# Mutating a minibinder against a topoisomerase C-terminal repeat-containing protein

The target is a topoisomerase C-terminal repeat-containing protein from Enterobacterales, possibly just one domain of it. Its site is a surface of strands and loops that mixes aromatic and charged side chains.

Target sequence: MGSCAAPSAKGDDKFITTDYLQQCPVKCPSCGSELVMTPKTCACTGCQFKIWLEVRGKKLTEKQAEKLIGKGKTDVIKGFKSKKNDDTYSMIVTLKNAQTGELGFEYPPRDPLKGLNVSMPKELKL

Starting 66-residue binder: MMSPDEIIAEGKRIFDEEKAKNGGDADIAAPFAQAQFTSLVNKNIPDIKTADKLLDDYEKFLDDNS

Predicted structure:
Amino acid sequence: MGSCAAPSAKGDDKFITTDYLQQCPVKCPSCGSELVMTPKTCACTGCQFKIWLEVRGKKLTEKQAEKLIGKGKTDVIKGFKSKKNDDTYSMIVTLKNAQTGELGFEYPPRDPLKGLNVSMPKELKL
Amino acid sequence: MMSPDEIIAEGKRIFDEEKAKNGGDADIAAPFAQAQFTSLVNKNIPDIKTADKLLDDYEKFLDDNS
């Protein structure tokens, strides 16, 4: 009777370097201490500042997290999936409280002419 | 200090409030509700494994009610 010959169940060596514990290149916005980035969080080593890197099913990239912490908001992030249809939507992630890492959101600027009839059709204007 | 059950109950109230602000649109409300829930968890739950579970449970709640 043959059995599985893959005895690599012991692949977890205690001396393996873990790349998920990286220093973040930006400093804590509240106290200026080093930040430690893991796959799930970016947390300050010197205070209670902590952000979770996954937002509504999208993981912030390292660059997005750096910009959020360093500038207080991200660029517009596209591709948040609507649950009620196949559409996507966009939001700006903000740092609502720099002491705690609490996040906020803003809608991106909208074309003020879309959905409003503000264009001037020639037949309406003298 | 809020218990996990109290945090979950407040999270459900927050989601209803955010939906009301956004015309019942759960897709718009969910990110705002999740951010507020995450803040509650961070304030009240120091253990990261417990916090992660609460956040996962809330995300499932949002998905089920979106």

Every structure and outcome here comes from computation, not from measurement.

Initially, the binder's helix 2 lies across target Tyr89, Met91 and Phe105 and continues to target Trp52. Helix 3 also meets that tryptophan, and its acidic residues pair with target Lys40, Arg56 and Lys83. Each variant is made from, and compared with, the working design, meaning the best so far. Mutations carry forward only when a variant improves on it.

## P31I and T38Q

What P31I and T38Q do together is boost predicted binding. Binder Ile31 trades proline's contacts with target Tyr89 and Met91 for Val55 and Phe80, keeping Arg56 and Phe105. Binder Gln38 still rests on target Trp52 and adds a hydrogen bond to the Glu54 backbone, plausibly through its longer reach. Either mutation could be responsible, and both enter the working design.

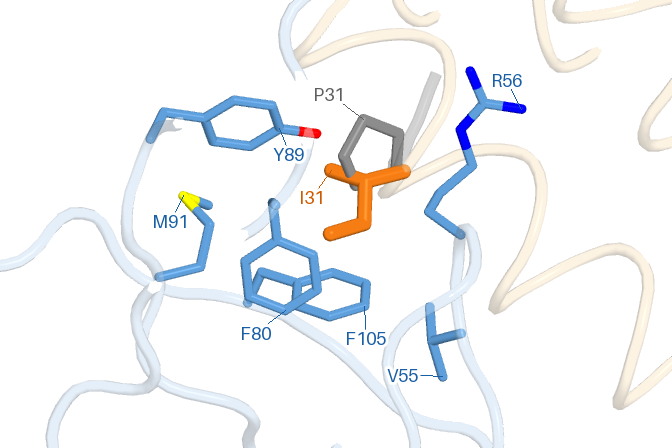
P31I beside target Val55, Arg56, Phe80 and Phe105, with the old side chain gray, the new one orange and target residues blue. The close-ups each come from a single predicted structure, whose polar contacts are dashed; a bond that most other predictions lack is treated as absent in the text.

## A35Y and L62F

With A35Y and L62F, the binder is predicted to bind less readily. Tyr35 in helix 2 extends alanine's contacts with target Leu103 and Phe105 to Val55, Val93 and Gly104, while binder Phe62 stays against target Arg56. However, binder Ile31 loses target Phe80, and binder Gln34 loses its hydrogen bond to the target Arg56 backbone. The added bulk may shift the helix.

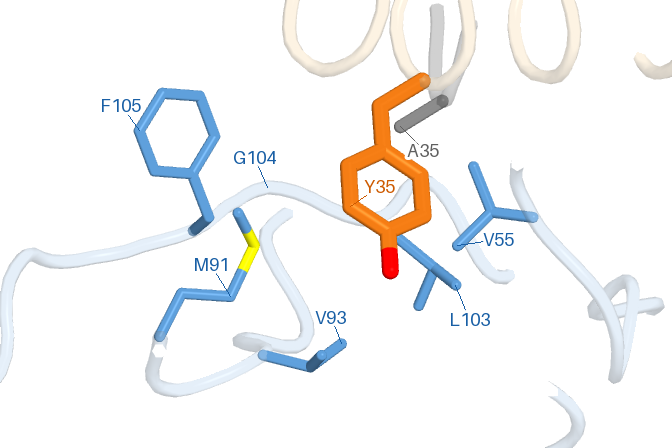
A35Y among target Val55, Val93, Leu103 and Phe105.

## D25M and A30D

For the D25M/A30D variant, we would expect binding on par with the working design's. Methionine in the binder's loop gives up a salt bridge to target Lys84, while Asp30 in helix 2 forms one with target Arg56. The changes may cancel, or neither may matter much. Neither is kept.

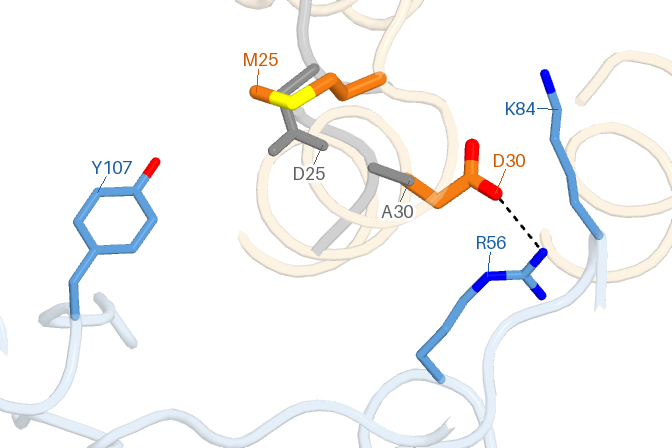
A30D and D25M with target Arg56 and Lys84.

## I31V, Q38L and S66L

The effect of I31V, Q38L and S66L is to reduce predicted binding sharply. The shorter binder Val31 exchanges target Val55, Arg56 and Phe80 for Tyr89 and Met91. Binder Leu38 touches target Trp52 but cannot hydrogen-bond to the Glu54 backbone, and the terminal Leu66 meets target Lys83 as serine did. Positions 31 and 38 are the likelier causes.

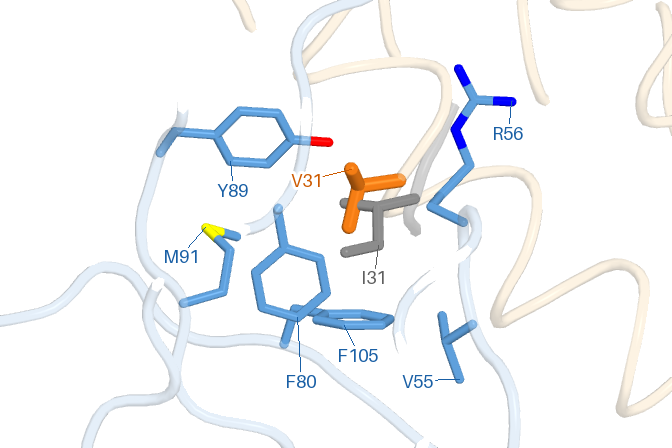
I31V with target Val55, Phe80, Tyr89, Met91 and Phe105.

## A35R and E59D

Carrying A35R and E59D, the binder is predicted to bind far less readily, and no reliable complex emerges. Previously, binder Ala35 sat against target Leu103 and Phe105, and binder Glu59 paired with target Arg56. A long, charged arginine may not fit alanine's nonpolar niche, but no new contacts are available to confirm this.

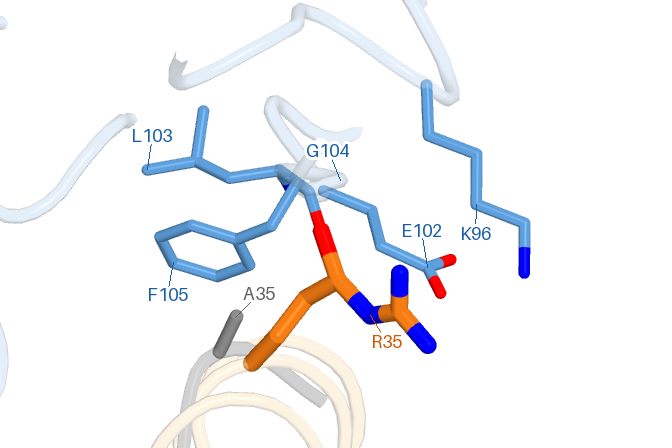
A35R near target Leu103, Gly104 and Phe105.

## F32Y and A35E

For the F32Y/A35E variant, expected binding is far weaker, again without a trustworthy arrangement of the chains. Binder Phe32 had touched target Met91, Phe105 and Lys122. Both mutations bring polar groups to a largely nonpolar patch, and the result fits the idea that binder position 35 has little room.

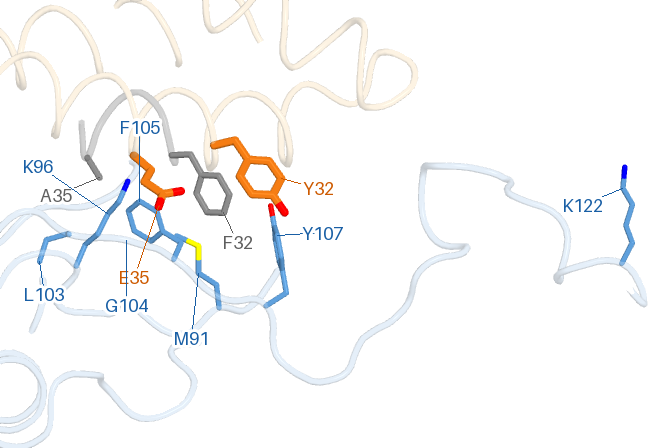
A35E and F32Y near target Met91, Leu103 and Phe105.

## I31Q and D52W

Together, I31Q and D52W greatly reduce predicted binding. Binder Gln31 hydrogen-bonds to target Tyr89 but loses Val55 and Arg56, and it puts an amide among aromatic rings. The new tryptophan in helix 3 lies against target Lys40 and Trp52, without aspartate's salt bridge to the lysine. Either change could be costly.

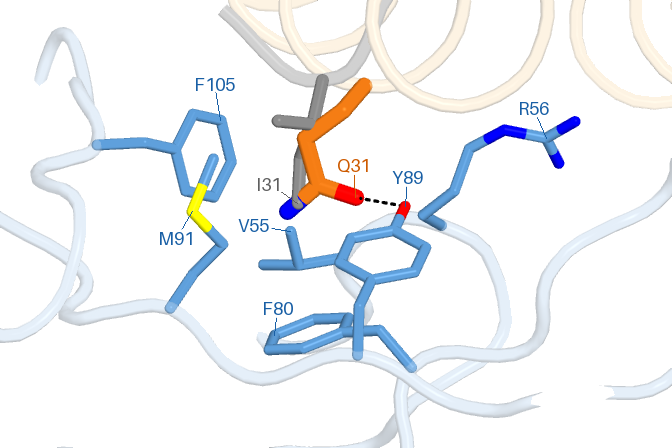
I31Q with target Phe80, Tyr89 and Phe105.

## L55I and E59D

With L55I and E59D, the binder is predicted to bind more readily. In helix 3, Ile55 takes over leucine's contact with target Trp52, and binder Asp52 regains contact with that ring. The shorter binder Asp59 keeps the salt bridge to target Arg56 and adds a hydrogen bond involving the backbone. Both mutations are kept. Since E59D is acceptable here, arginine probably caused the poor A35R/E59D result.

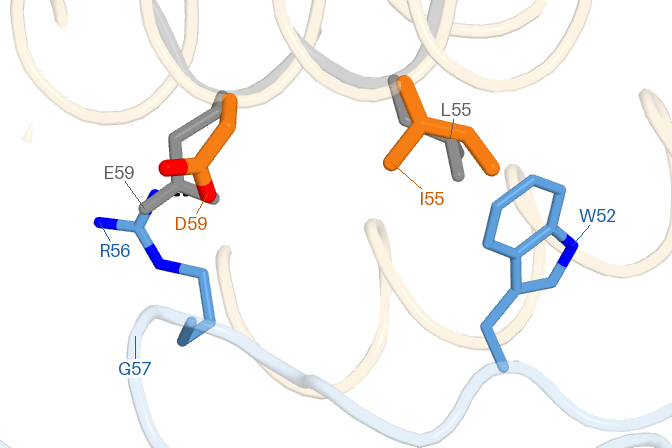
E59D and L55I with target Trp52 and Arg56.

## I31L

For the I31L variant, we would expect stronger binding than the working design's. Binder Leu31 retains target Arg56, Phe80 and Phe105 and also reaches Tyr89 and Met91. Leucine has the same volume as isoleucine but branches farther from the backbone, which apparently suits this pocket. The gain belongs to this mutation alone, and it is carried forward.

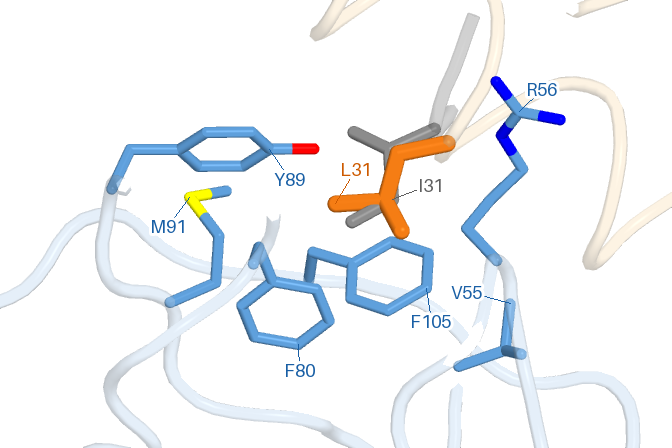
I31L among target Arg56, Phe80, Tyr89, Met91 and Phe105.

## I28L and D52M

What I28L and D52M do is reduce predicted binding. Early in helix 2, residue 28 moves from target Tyr89 to Tyr107. Binder Met52 still touches target Trp52 but, being neutral, forfeits the salt bridge to Lys40. The lost charge pair is a plausible cause, though it is not isolated.

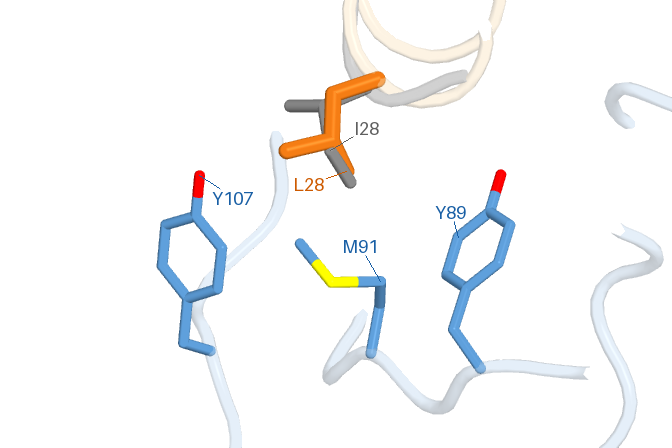
I28L with target Tyr89, Met91 and Tyr107.

## L31D and Q38V

Given L31D and Q38V, the binder is predicted to bind far less readily. Binder Asp31 loses target Phe80 but gains a salt bridge to Arg56 and hydrogen bonds to Tyr89 and Tyr107. These may not repay the cost of stripping water from a carboxylate. Binder Val38 lacks the hydrogen bond to target Glu54, and binder Asn42 loses its own to target Trp52.

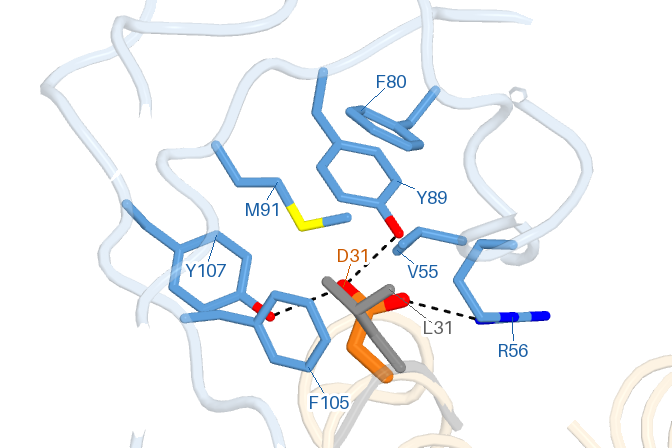
L31D with target Arg56, Phe80, Tyr89 and Tyr107.

## A30S and N42G

For the A30S/N42G variant, we would expect much weaker binding. Binder Ser30 only grazes target Arg56, where alanine made firmer contact. Glycine removes the amide of binder Asn42, which had hydrogen-bonded to target Trp52 and the Lys50 backbone. Losing this anchor on helix 2 is probably the larger cost.

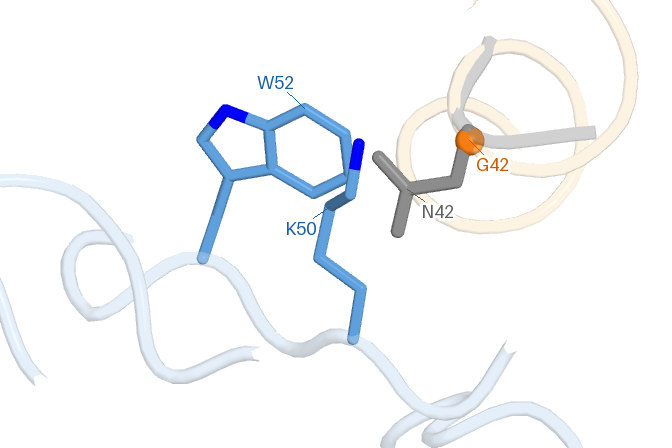
N42G beside target Lys50 and Trp52.

## D25N, F32I and A35G

In combination, D25N, F32I and A35G boost predicted binding. Binder Asn25 gives up the salt bridge to target Lys84, while binder Ile32 and Gly35 merely brush target Phe105. The only gain is binder Ile28 reaching target Met91, so the contacts do not readily explain the result. Smaller side chains may let helix 2 settle more comfortably. All three mutations join the working design.

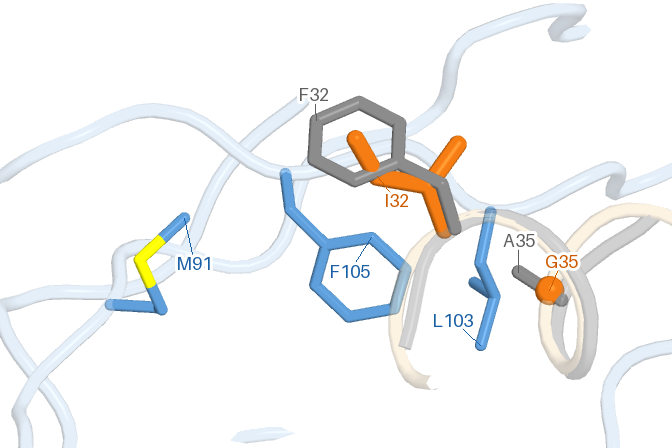
A35G and F32I with target Met91, Leu103 and Phe105.

## L31D and D52S

With L31D and D52S, the binder is predicted to bind far less readily. Binder Asp31 again forms polar bonds with target Arg56, Tyr89 and Tyr107 while losing Phe80. Binder Ser52 drops the salt bridge to target Lys40, and binder Ile28 leaves target Tyr89 and Met91. Once more, new polar bonds fail to offset the losses.

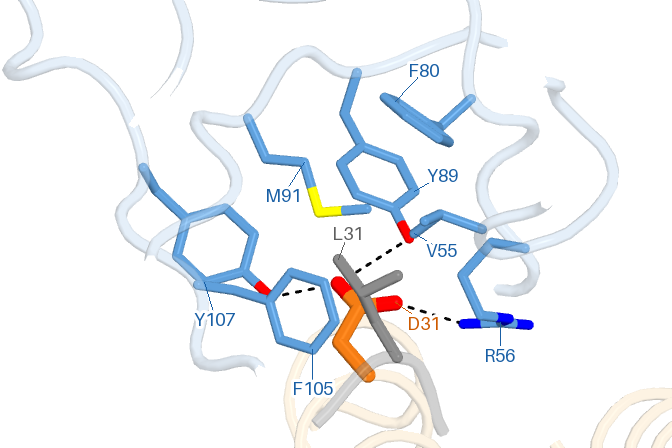
L31D among target Arg56, Tyr89, Phe105 and Tyr107.

## Q34M and Q36R

For the Q34M/Q36R variant, expected binding is about level with the working design's. Binder Met34 lies against target Val55 and Arg56 as glutamine did, suggesting that the amide is dispensable. Binder Arg36, at the interface's edge, brings a like charge near target Lys96 with no evident net penalty. Neither mutation is kept.

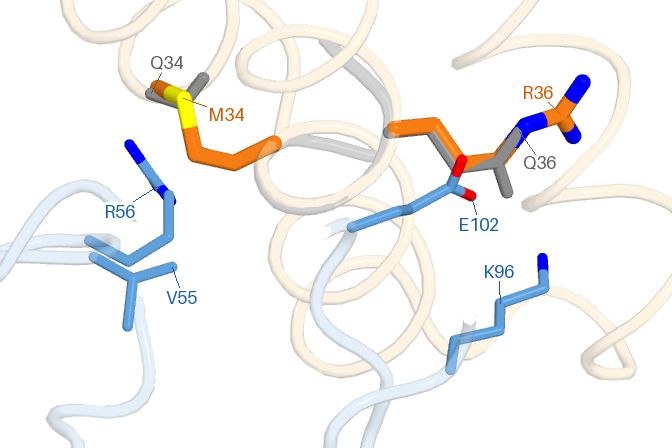
Q34M and Q36R with target Val55, Arg56 and Lys96.

## D52F and D63W

The effect of D52F and D63W is a steep fall in predicted binding. Both new rings on helix 3 touch the target, and binder Trp63 makes a backbone hydrogen bond with target Lys83. However, the aspartates' salt bridges to target Lys40, Arg56 and Lys83 disappear. These basic residues seem to prefer opposite charge to aromatic bulk.

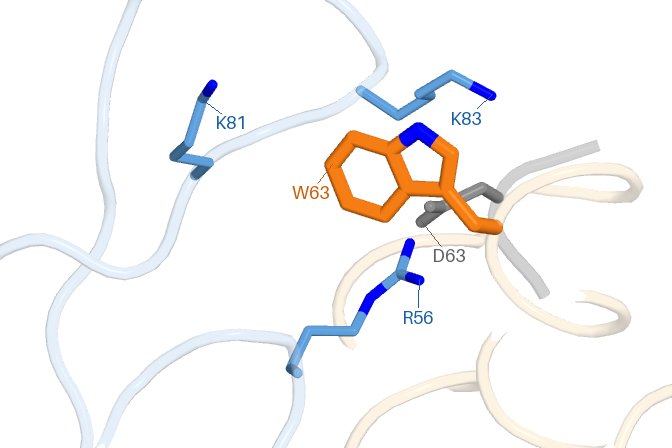
D63W near target Arg56, Lys81 and Lys83.

## L31P and I32F

With L31P and I32F restoring two starting residues, the binder is predicted to bind far less readily. Binder Phe32 regains contact with target Phe105, but binder Pro31 loses target Phe80 and Met91, and binder Ile28 loses target Tyr89 and Met91. Proline probably fills the pocket less well than leucine and may distort the helix.

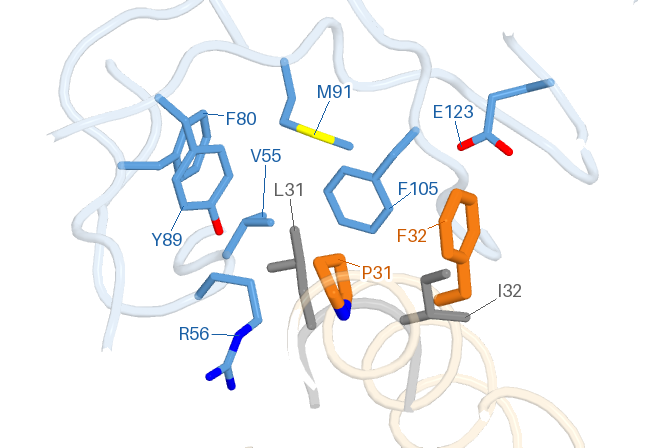
L31P and I32F with target Arg56, Phe80, Met91 and Phe105.

## L31K and N42Q

For the L31K/N42Q variant, we would expect far weaker binding, and the model finds no dependable docking. Binder Lys31 would put positive charge in leucine's pocket beside target Arg56. The longer binder Gln42 might misplace the amide that bonded to target Lys50 and Trp52. Both explanations remain conjecture.

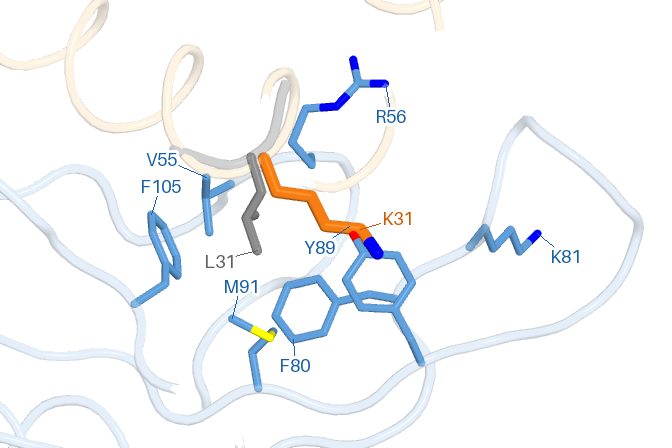
L31K, laid onto the earlier design's pose, near target Arg56, Phe80 and Phe105.

## Q38K

What Q38K does, by itself, is greatly reduce predicted binding. Binder Lys38 preserves glutamine's contact with target Trp52 and its hydrogen bond to the Glu54 backbone, so these interactions do not explain the fall. Elsewhere, binder Leu31 loses target Met91 and binder Gln34 loses target Val55. The positive charge may be poorly accommodated on this lysine-rich surface.

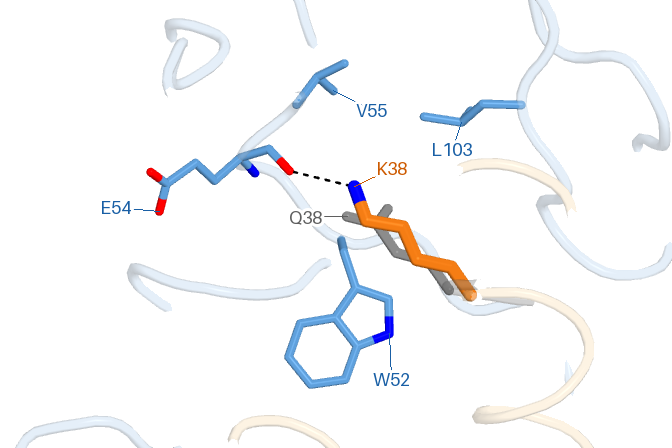
Q38K with target Trp52, Glu54 and Val55.

## The final design

The best design overall is the D25N/F32I/A35G variant, which also carries T38Q, L55I, E59D and leucine in place of Pro31. It is predicted to bind far better than the start, and its modelled interface is confident.

Final sequence: MMSPDEIIAEGKRIFDEEKAKNGGNADIAALIAQGQFQSLVNKNIPDIKTADKLIDDYDKFLDDNS

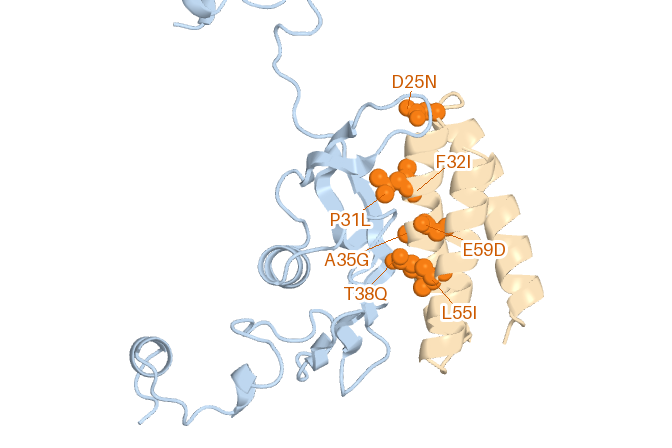
The whole final complex, with the target pale blue, the binder pale orange and side chains that differ from the start as orange spheres.

## What this target wants

On binder helix 2, the predictions favor leucine at position 31, filling the pocket around target Phe80, Met91 and Phe105, with binder Ile28 alongside. They favor glycine or alanine at 35. The neutral amides of binder Gln38 and Asn42 supply hydrogen bonds around target Trp52.

On helix 3, they favor nonpolar Ile48, Ala51 and Ile55 against that same tryptophan, and aspartates at 52, 59 and 63 facing target Lys40, Arg56 and Lys83. Binder positions 25, 34 and 36 appear more tolerant.

The predictions argue against polar residues or proline at binder position 31, bulk or charge at 35, lysine at 38, and loss of Asn42 or the helix 3 acids. Only I31L and Q38K are tested alone, so the other preferences are inferred from combined mutations.